A nanobody against a Ciona death domain-containing protein

The target, a death domain-containing protein from Ciona or possibly one domain of it, has this sequence: MQEYVLIKMLRYAATKCPEDDFERICQKFKINGDDVTTIMSQEGKSFRDRLFKLFTIWRERQPVAPDVVQQKFIHAIDLVDLPRLVSQLRAITTYTKATRL

The starting binder is a 125-residue nanobody: QVQLVESGGGSVQAGGSLRLSCAASGRTSSNFDMAWFRQAPGKERENVAVIRWISKKTYYAESVKGRFTISRDNAKNTVYLQMNSLKPEDTAVYYCAAAAKWTFEFTLPENYDYWGQGTQVTVSS

This is the structural model for those sequences.
């Protein structure tokens, strides 16, 4: 399922993105500052869980087919300058199983 | 409400060092972007340094880069500004500020919700 693969990509990326890159992630994904304030202030949630929620909010704003969203997500990660993560995400799209989440 | 209290200001000769402290107290959301601003007589308030609460990155005005260091001790709810190689141009009232809302425009004073009373720094030649 293309949507299932996309959700795996979002979660994998949320696990791998460094905290140091948070500002650039928000910039390149054009994440709303109000959403950042609301989601990142949540008690009892890890950085990775909260970043996954932000990526999910971004996903919901993409009114295109899941395979197009996959490519837009990879492109946005590339703009953050995380080339190893870009390679890993591309591997997920060609291999139906995300074995290292 | 968050209350911010600056300390550590004073007079120093050019080339000297000072360390400002900003103690935070109160019962609001636990995490804030913290910044130092300064205002010289007849000038607009300007950003000096910022420490971001999520990324923990630091940002500096070009005029102080390499000389000033912002740091944070979360256990003490205190933010510091270490000022080295001070110049007469650094003479100003220094203000600590805190922002409860995350924004990309974190150098703009209008995006800061809480302010200290200010502490005078005077650098004589």
């Amino acid at each position: 399922m293309q949507e299932y693969v996309l959700i795996k990509m979002l979660r994998y990326a949320a696990t791998k993105c460094p905290e140091d890159d948070f500002e650039r992630i928000c910039q390149k994904f054009k994440i709303n500052g109000d959403d950042v304030t609301t989601i990142m202030s949540q008690e009892g949630k890890s950085f990775r869980d909260r970043l996954f929620k932000l990526f999910t909010i971004w996903r919901e704003r993409q009114p295109v087919a899941p395979d197009v969203v996959q490519q837009k997500f990879i492109h946005a990660i590339d703009l953050v300058d995380l080339p190893r993560l870009v390679s890993q995400l591309r591997a997920i799209t060609t291999y139906t199983k995300a074995t290292r989440l | 409400q968050v209350q911010l209290v600056e300390s550590g200001g004073g007079s120093v000769q050019a080339g000297g060092s000072l360390r400002l402290s900003c103690a935070a107290s109160g019962r609001t959301s636990s995490n804030f972007d913290m910044a130092w601003f300064r205002q010289a007589p007849g000038k607009e308030r300007e950003n000096v340094a910022v420490i971001r609460w999520i990324s923990k990155k630091t940002y500096y005005a070009e005029s102080v880069k390499g000389r000033f260091t912002i740091s944070r001790d979360n256990a003490k709810n205190t933010v510091y500004l270490q000022m080295n190689s001070l110049k007469p141009e650094d003479t100003a009232v220094y203000y600590c500020a805190a922002a409860a809302k995350w924004t990309f425009e974190f150098t703009l004073p209008e995006n800061y919700d809480y302010w200290g009373q200010g502490t005078q720094v005077t650098v004589s030649s």

The site is mostly helical, comprising the target's Glu19, Asp20, Phe22, Glu23, Cys26, Gln27, Gly33, Val36, Thr37, Met40, Ser41 and Phe47, plus Glu43 in a loop. Numbering is sequential along each chain, not by an antibody scheme. All structures and outcomes here are computed, and none is measured. Each candidate edits the binder's CDR loops and is compared with the reference, the best design so far.

Would editing arginine 52 to leucine and phenylalanine 104 to valine make a stronger or a weaker binder? Much weaker, the prediction suggests. In CDR2, Arg52 forms a salt bridge with the target's Glu23, while Phe104 in CDR3 rests against the target's Cys26 and Gln27. The candidate gives up both a charge and a ring and has no reliable placement. Either loss could be responsible.

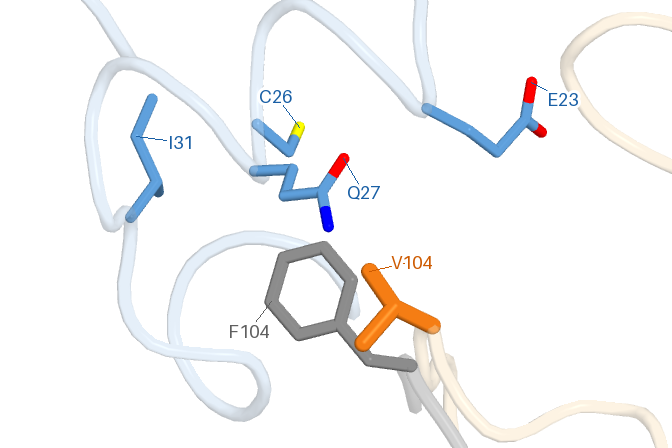
Phenylalanine 104 to valine is shown near the target's Glu23, Cys26, Gln27 and Ile31, with the old side chain gray, the new one orange and target residues blue. Throughout, dashed lines are the polar contacts of just the one model drawn; the description keeps to bonds found in a majority of the models.

Would aspartate 33 to asparagine with lysine 56 to arginine change binding? Yes, it is predicted to be stronger. Position 33 in CDR1 makes no lasting contact either way, and Arg56 in CDR2 keeps the lysine's salt bridge to the target's Glu19. The binder's Ser29 gains a hydrogen bond to the target's Glu43, and its Phe32 now meets Thr37 and Met40, while its Trp53 leaves Met40. Removing a negative charge may suit this acidic site, though neither edit is isolated. Both enter the reference.

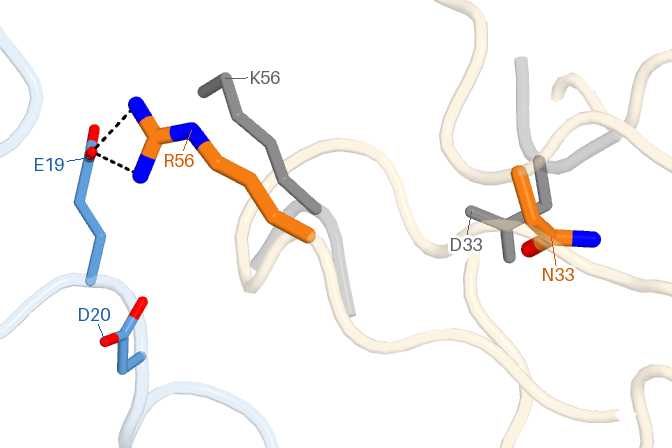
Lysine 56 to arginine and aspartate 33 to asparagine are shown with the target's Glu19 and Asp20.

Does tryptophan 102 to tyrosine with asparagine 111 to glutamine retain, exceed or fall short of the reference's binding? It is predicted to fall far short. Trp102 in CDR3 lies against the target's Phe22, Glu23, Cys26 and Val36, and its backbone hydrogen-bonds to Thr37. Asn111, in the same loop, has no regular partner. The candidate has no dependable bound arrangement, and the contacts make position 102 the likelier cause.

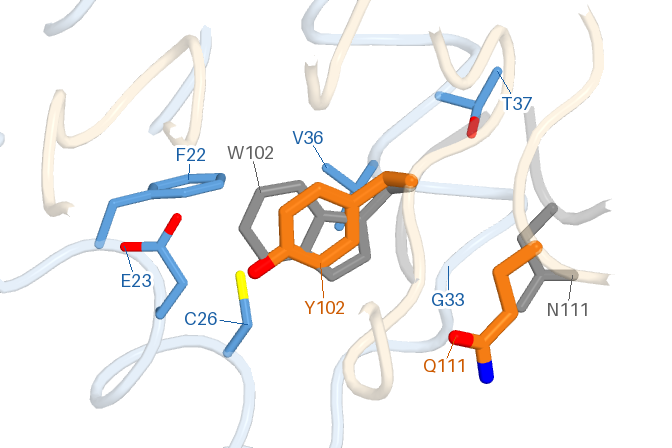
Tryptophan 102 to tyrosine and asparagine 111 to glutamine are shown with the target's Phe22, Glu23, Cys26, Gly33, Val36 and Thr37.

Does tryptophan 102 to tyrosine alone lose affinity? Yes, predicted affinity drops sharply. Again no convincing complex emerges, so this edit is enough by itself. Tyrosine's smaller, more polar ring probably replaces tryptophan poorly on this largely nonpolar patch.

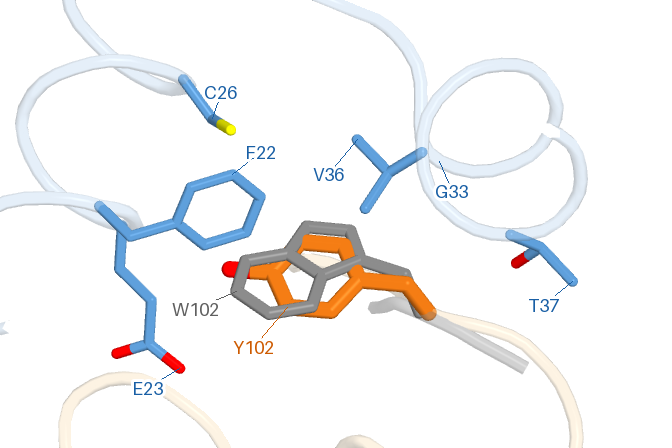
Tryptophan 102 to tyrosine is shown near the target's Phe22, Glu23, Cys26, Gly33, Val36 and Thr37.

Would serine 29 to aspartate make a stronger or a weaker candidate? Weaker, by prediction. Ser29 in CDR1 hydrogen-bonds to the target's Glu43. Aspartate puts a negative charge beside that glutamate instead, probably trading attraction for repulsion.

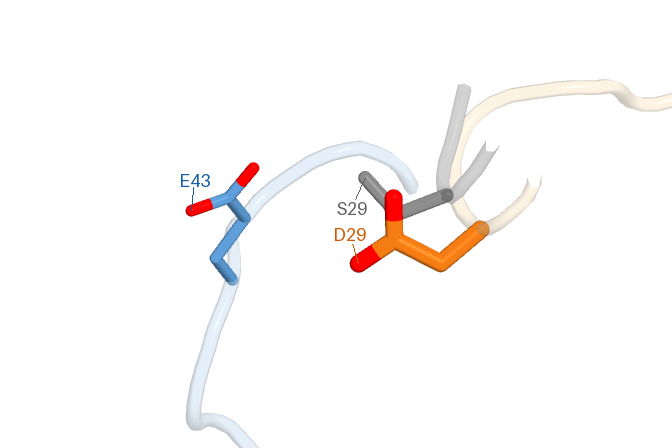
Serine 29 to aspartate is shown beside the target's Glu43.

Would lysine 101 to threonine make the nanobody bind any differently? Yes, far more weakly in the model. Lys101 in CDR3 only grazes the target's Thr37, yet with threonine the binder's placement becomes uncertain. So slight a contact does not explain the result. The lysine may help through its charge or by supporting the loop.

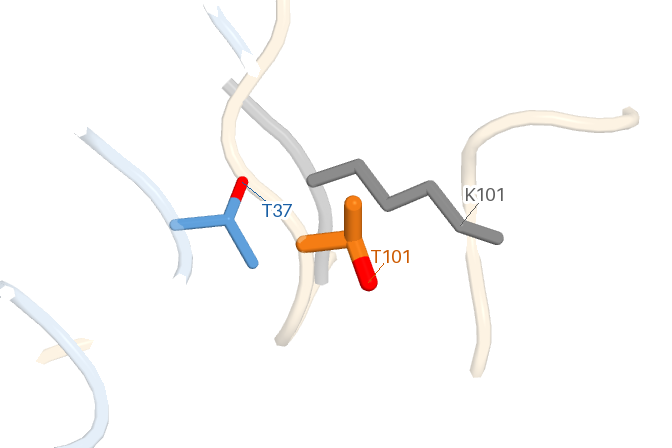
Lysine 101 to threonine is shown near the target's Thr37.

Does phenylalanine 32 to tyrosine with isoleucine 54 to leucine match, exceed or fall short of the reference? Its computed binding falls far short. Phe32 in CDR1 covers the target's Thr37, Met40 and Ser41, and Ile54 in CDR2 nestles against the target's Phe22, Met40 and Phe47. With an added hydroxyl and a shifted branch, no reliable complex forms. The fit may be tight, but the two effects cannot be separated.

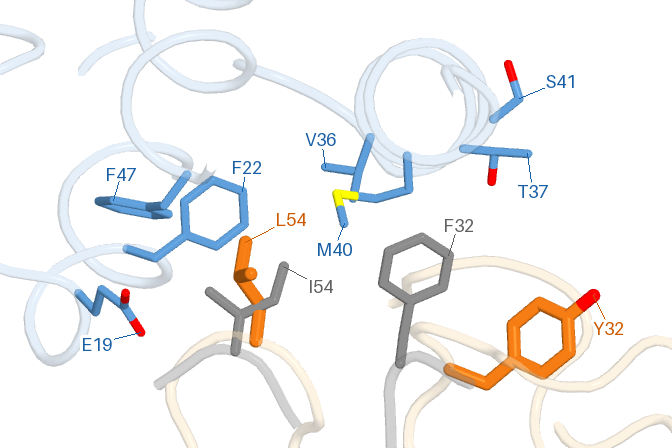
Phenylalanine 32 to tyrosine and isoleucine 54 to leucine are shown with the target's Glu19, Phe22, Val36, Thr37, Met40, Ser41 and Phe47.

Does phenylalanine 32 to leucine cost affinity? Yes, the predicted loss is large. The ring's packing against the target's Thr37, Met40 and Ser41 gives way to an uncertain placement. Leucine is also hydrophobic, so phenylalanine's size and flat shape probably matter.

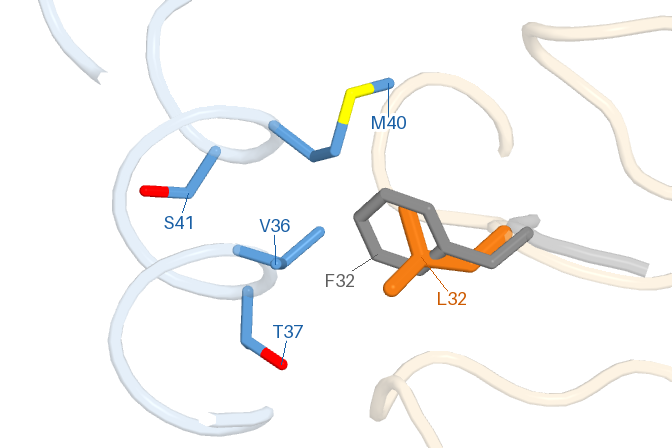
Phenylalanine 32 to leucine is shown near the target's Val36, Thr37, Met40 and Ser41.

Would isoleucine 54 to arginine strengthen or weaken the binder? It is expected to weaken it greatly. No trustworthy arrangement is found. A long, charged side chain presumably suits the target's nonpolar Phe22, Met40 and Phe47 much less than a compact, oily one does.

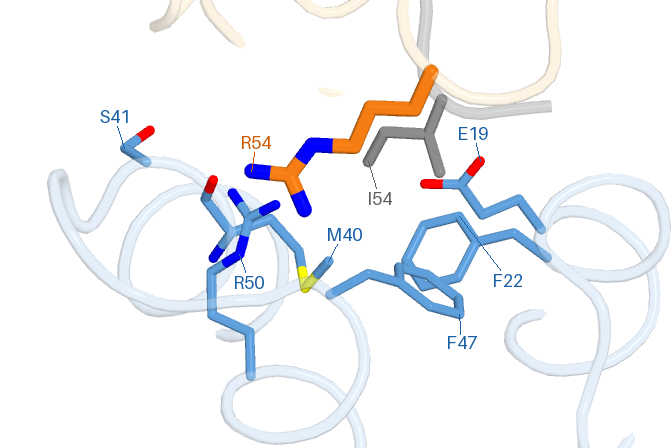
Isoleucine 54 to arginine, laid onto the earlier design's pose, is shown with the target's Glu19, Phe22, Met40, Ser41, Phe47 and Arg50.

Would asparagine 31 to leucine alter binding? Yes, modelled binding is stronger. Neither side chain at this CDR1 position touches the target consistently, but the binder's Lys57 gains a hydrogen bond to the backbone of the target's Asp20. The benefit may be indirect, perhaps through loop shape. Leu31 joins the reference.

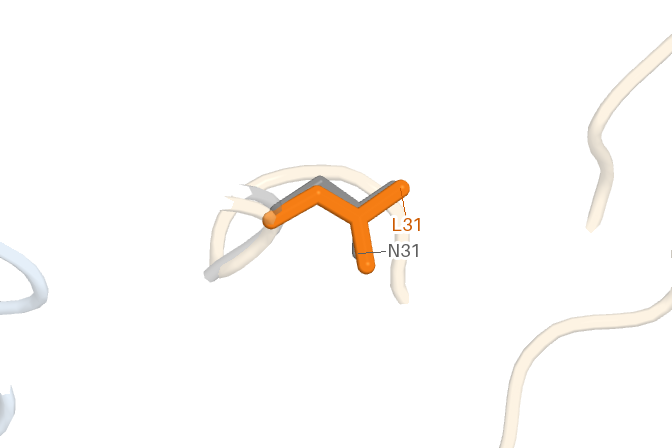
Asparagine 31 to leucine is shown, with no target residue close enough to draw.

Does phenylalanine 104 to asparagine with glutamate 105 to serine retain, exceed or fall short of the reference's binding? It falls short in the prediction. The ring's packing on the target's Cys26 and Gln27 is gone, and the small, polar asparagine merely brushes Glu23. Position 105 has no stable contact before or after. Lost packing is the likelier cause, though it is not isolated.

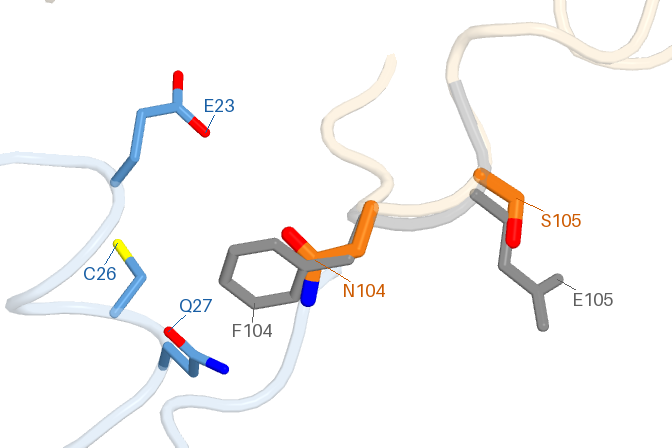
Phenylalanine 104 to asparagine and glutamate 105 to serine are shown with the target's Glu23, Cys26 and Gln27.

Does tryptophan 102 to tyrosine lose affinity in the reference that carries Leu31? Yes, the computed loss is large. This time tyrosine keeps the same target partners and even adds a hydrogen bond to Glu23. The contacts alone do not explain the drop, but a smaller ring may touch the same residues while covering them less fully.

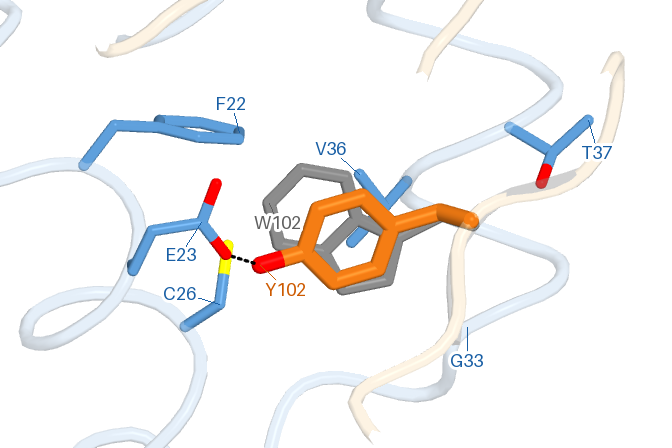
Tryptophan 102 to tyrosine is shown against the target's Phe22, Glu23, Cys26, Gly33, Val36 and Thr37.

Would tryptophan 53 to leucine give a stronger or a weaker candidate? Stronger, the model suggests. This CDR2 tryptophan no longer has a consistent target contact, and leucine makes none. The only change is that the binder's Ser55 stops packing on the target's Asp20, which leaves the gain unexplained. Leu53 is carried forward.

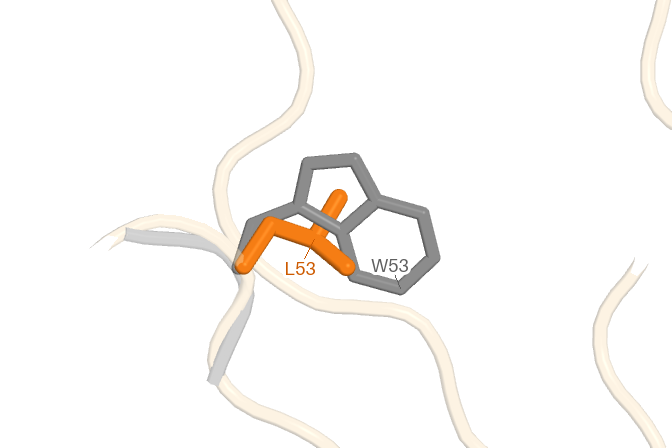
Tryptophan 53 to leucine is shown, with no target residue within drawing range.

Would tryptophan 102 to tyrosine with threonine 107 to arginine bind any differently? Yes, more weakly by prediction. Tyr102 keeps the tryptophan's partners and adds the hydrogen bond to the target's Glu23, while the binder's Phe32 reaches the target's Val36. Position 107 in CDR3 has no lasting partner with either residue. The smaller ring is again the probable cause.

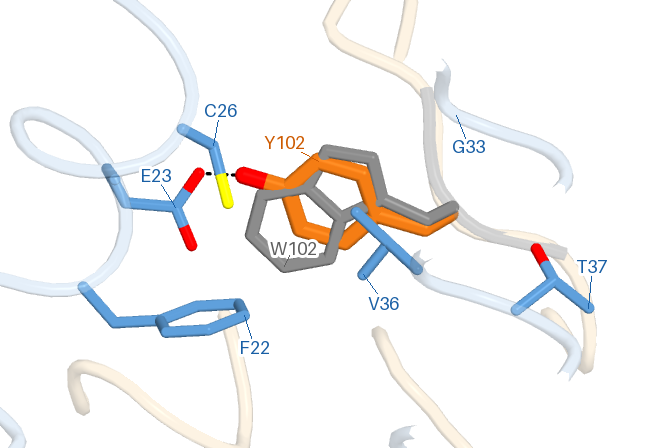
Tryptophan 102 to tyrosine is shown with the target's Phe22, Glu23, Cys26, Gly33, Val36 and Thr37.

Does asparagine 111 to glutamine alone retain, exceed or fall short of the reference's binding? It is predicted to retain it. Neither amide engages the target steadily, so the extra length seems to matter little. The reference keeps Asn111.

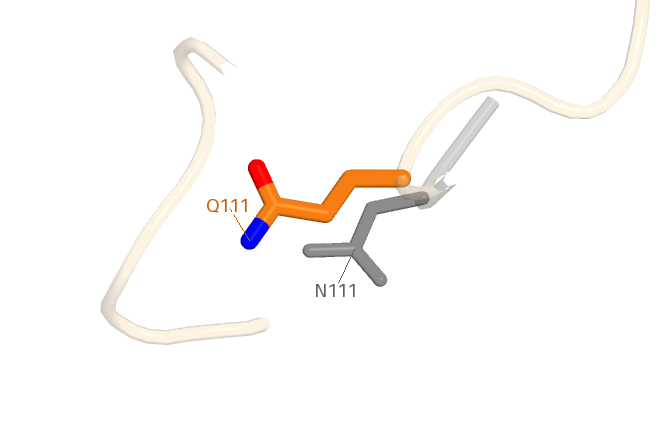
Asparagine 111 to glutamine is shown, with no target residue near enough to draw.

Does tryptophan 102 to tyrosine alone lose affinity now that Leu53 is present? Yes, modelled affinity falls steeply. Tyrosine again holds the same partners and hydrogen-bonds to the target's Glu23. The binder's Phe32 trades the target's Ser41 for Val36, its Ser55 regains Asp20, and its Arg52 stops packing on Glu23. These shifts apparently cannot make up for the larger ring.

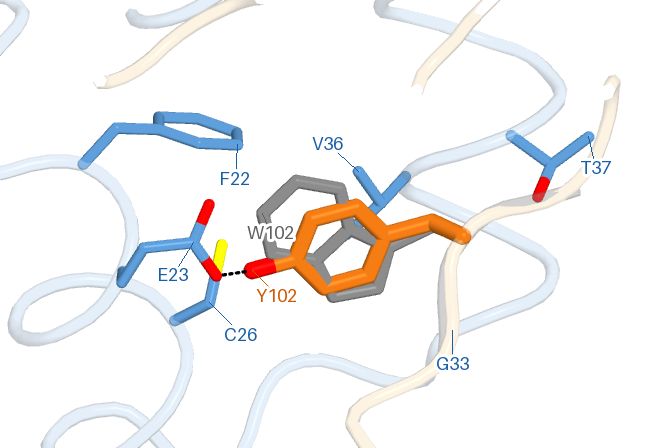
Tryptophan 102 to tyrosine is shown beside the target's Phe22, Glu23, Cys26, Gly33, Val36 and Thr37.

Would threonine 107 to arginine alone be stronger or weaker? Neither, as predicted binding is about equal. The added charge finds no steady partner on the target, and the contacts do not show why the tyrosine candidate loses less when this arginine accompanies it. Thr107 stays.

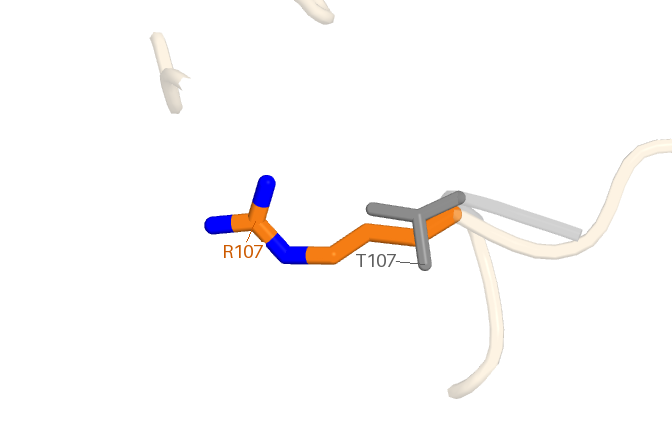
Threonine 107 to arginine is shown, with no target residue close enough to include.

Would serine 30 to histidine make a difference to binding? No, essentially none is predicted. Ser30 in CDR1 skims the target's Ser41, and histidine packs against it. Extra contact with this small, polar residue appears to be worth little, and the reference is unchanged.

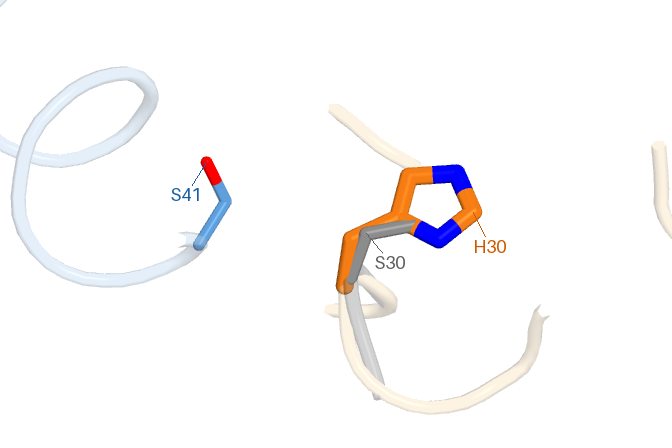
Serine 30 to histidine is shown next to the target's Ser41.

Does isoleucine 54 to arginine, made in the current reference, retain, exceed or fall short of its binding? It is computed to fall far short. Packing against the target's Phe22, Met40 and Phe47 again gives way to an unreliable placement, which supports the idea that this patch is a poor home for a charge.

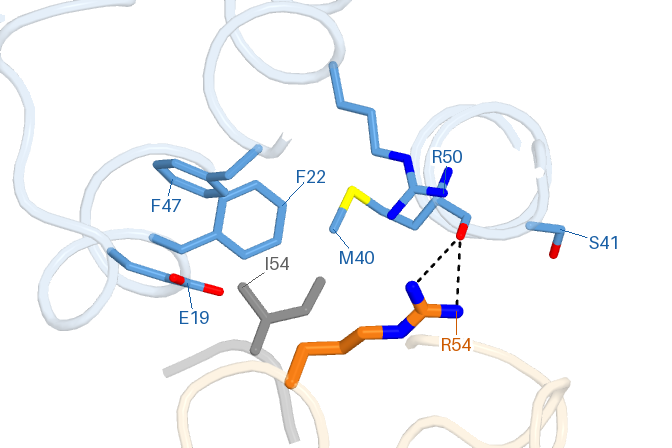
Isoleucine 54 to arginine is shown with the target's Glu19, Phe22, Met40, Ser41, Phe47 and Arg50.

The best design combines asparagine 31 to leucine, aspartate 33 to asparagine, tryptophan 53 to leucine and lysine 56 to arginine. Its interface is modelled with confidence, and its predicted binding is far stronger than that of the start. Its sequence is: QVQLVESGGGSVQAGGSLRLSCAASGRTSSLFNMAWFRQAPGKERENVAVIRLISRKTYYAESVKGRFTISRDNAKNTVYLQMNSLKPEDTAVYYCAAAAKWTFEFTLPENYDYWGQGTQVTVSS

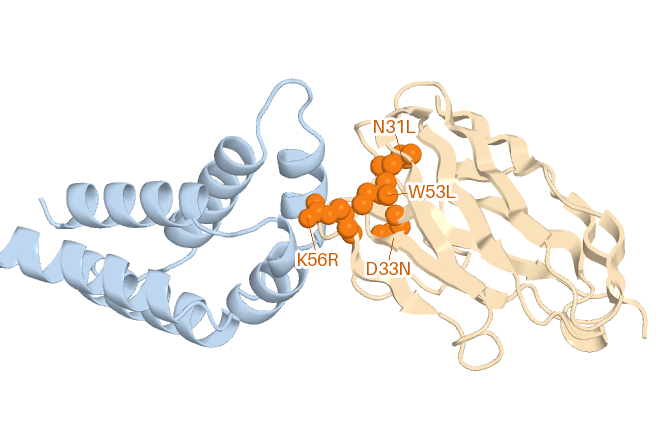
The whole final complex is shown with the target pale blue, the binder pale orange and the side chains that differ from the start as orange spheres.

The predictions favor a closely fitted hydrophobic center. The binder's Trp102 supplies a large ring against the target's Phe22, Glu23, Cys26 and Val36. Its Phe32 lies flat over Thr37, Met40 and Ser41, and its Ile54 offers a compact nonpolar chain to Phe22, Met40 and Phe47. A ring at binder position 104, against Cys26 and Gln27, also seems useful, although that position is only edited in pairs.

Around this center, the modelled complex meets the target's acids with positive charges and hydrogen-bond donors. The binder's Arg52 and Ser55 engage Glu23, its Arg56 pairs with Glu19 and Asp20, and its Arg27 and Ser29 engage Glu43. The predictions also favor keeping Lys101 and placing leucine at binder positions 31 and 53, despite little or no direct contact. They argue against smaller side chains at 32 or 102, arginine at 54 and a negative charge at 29.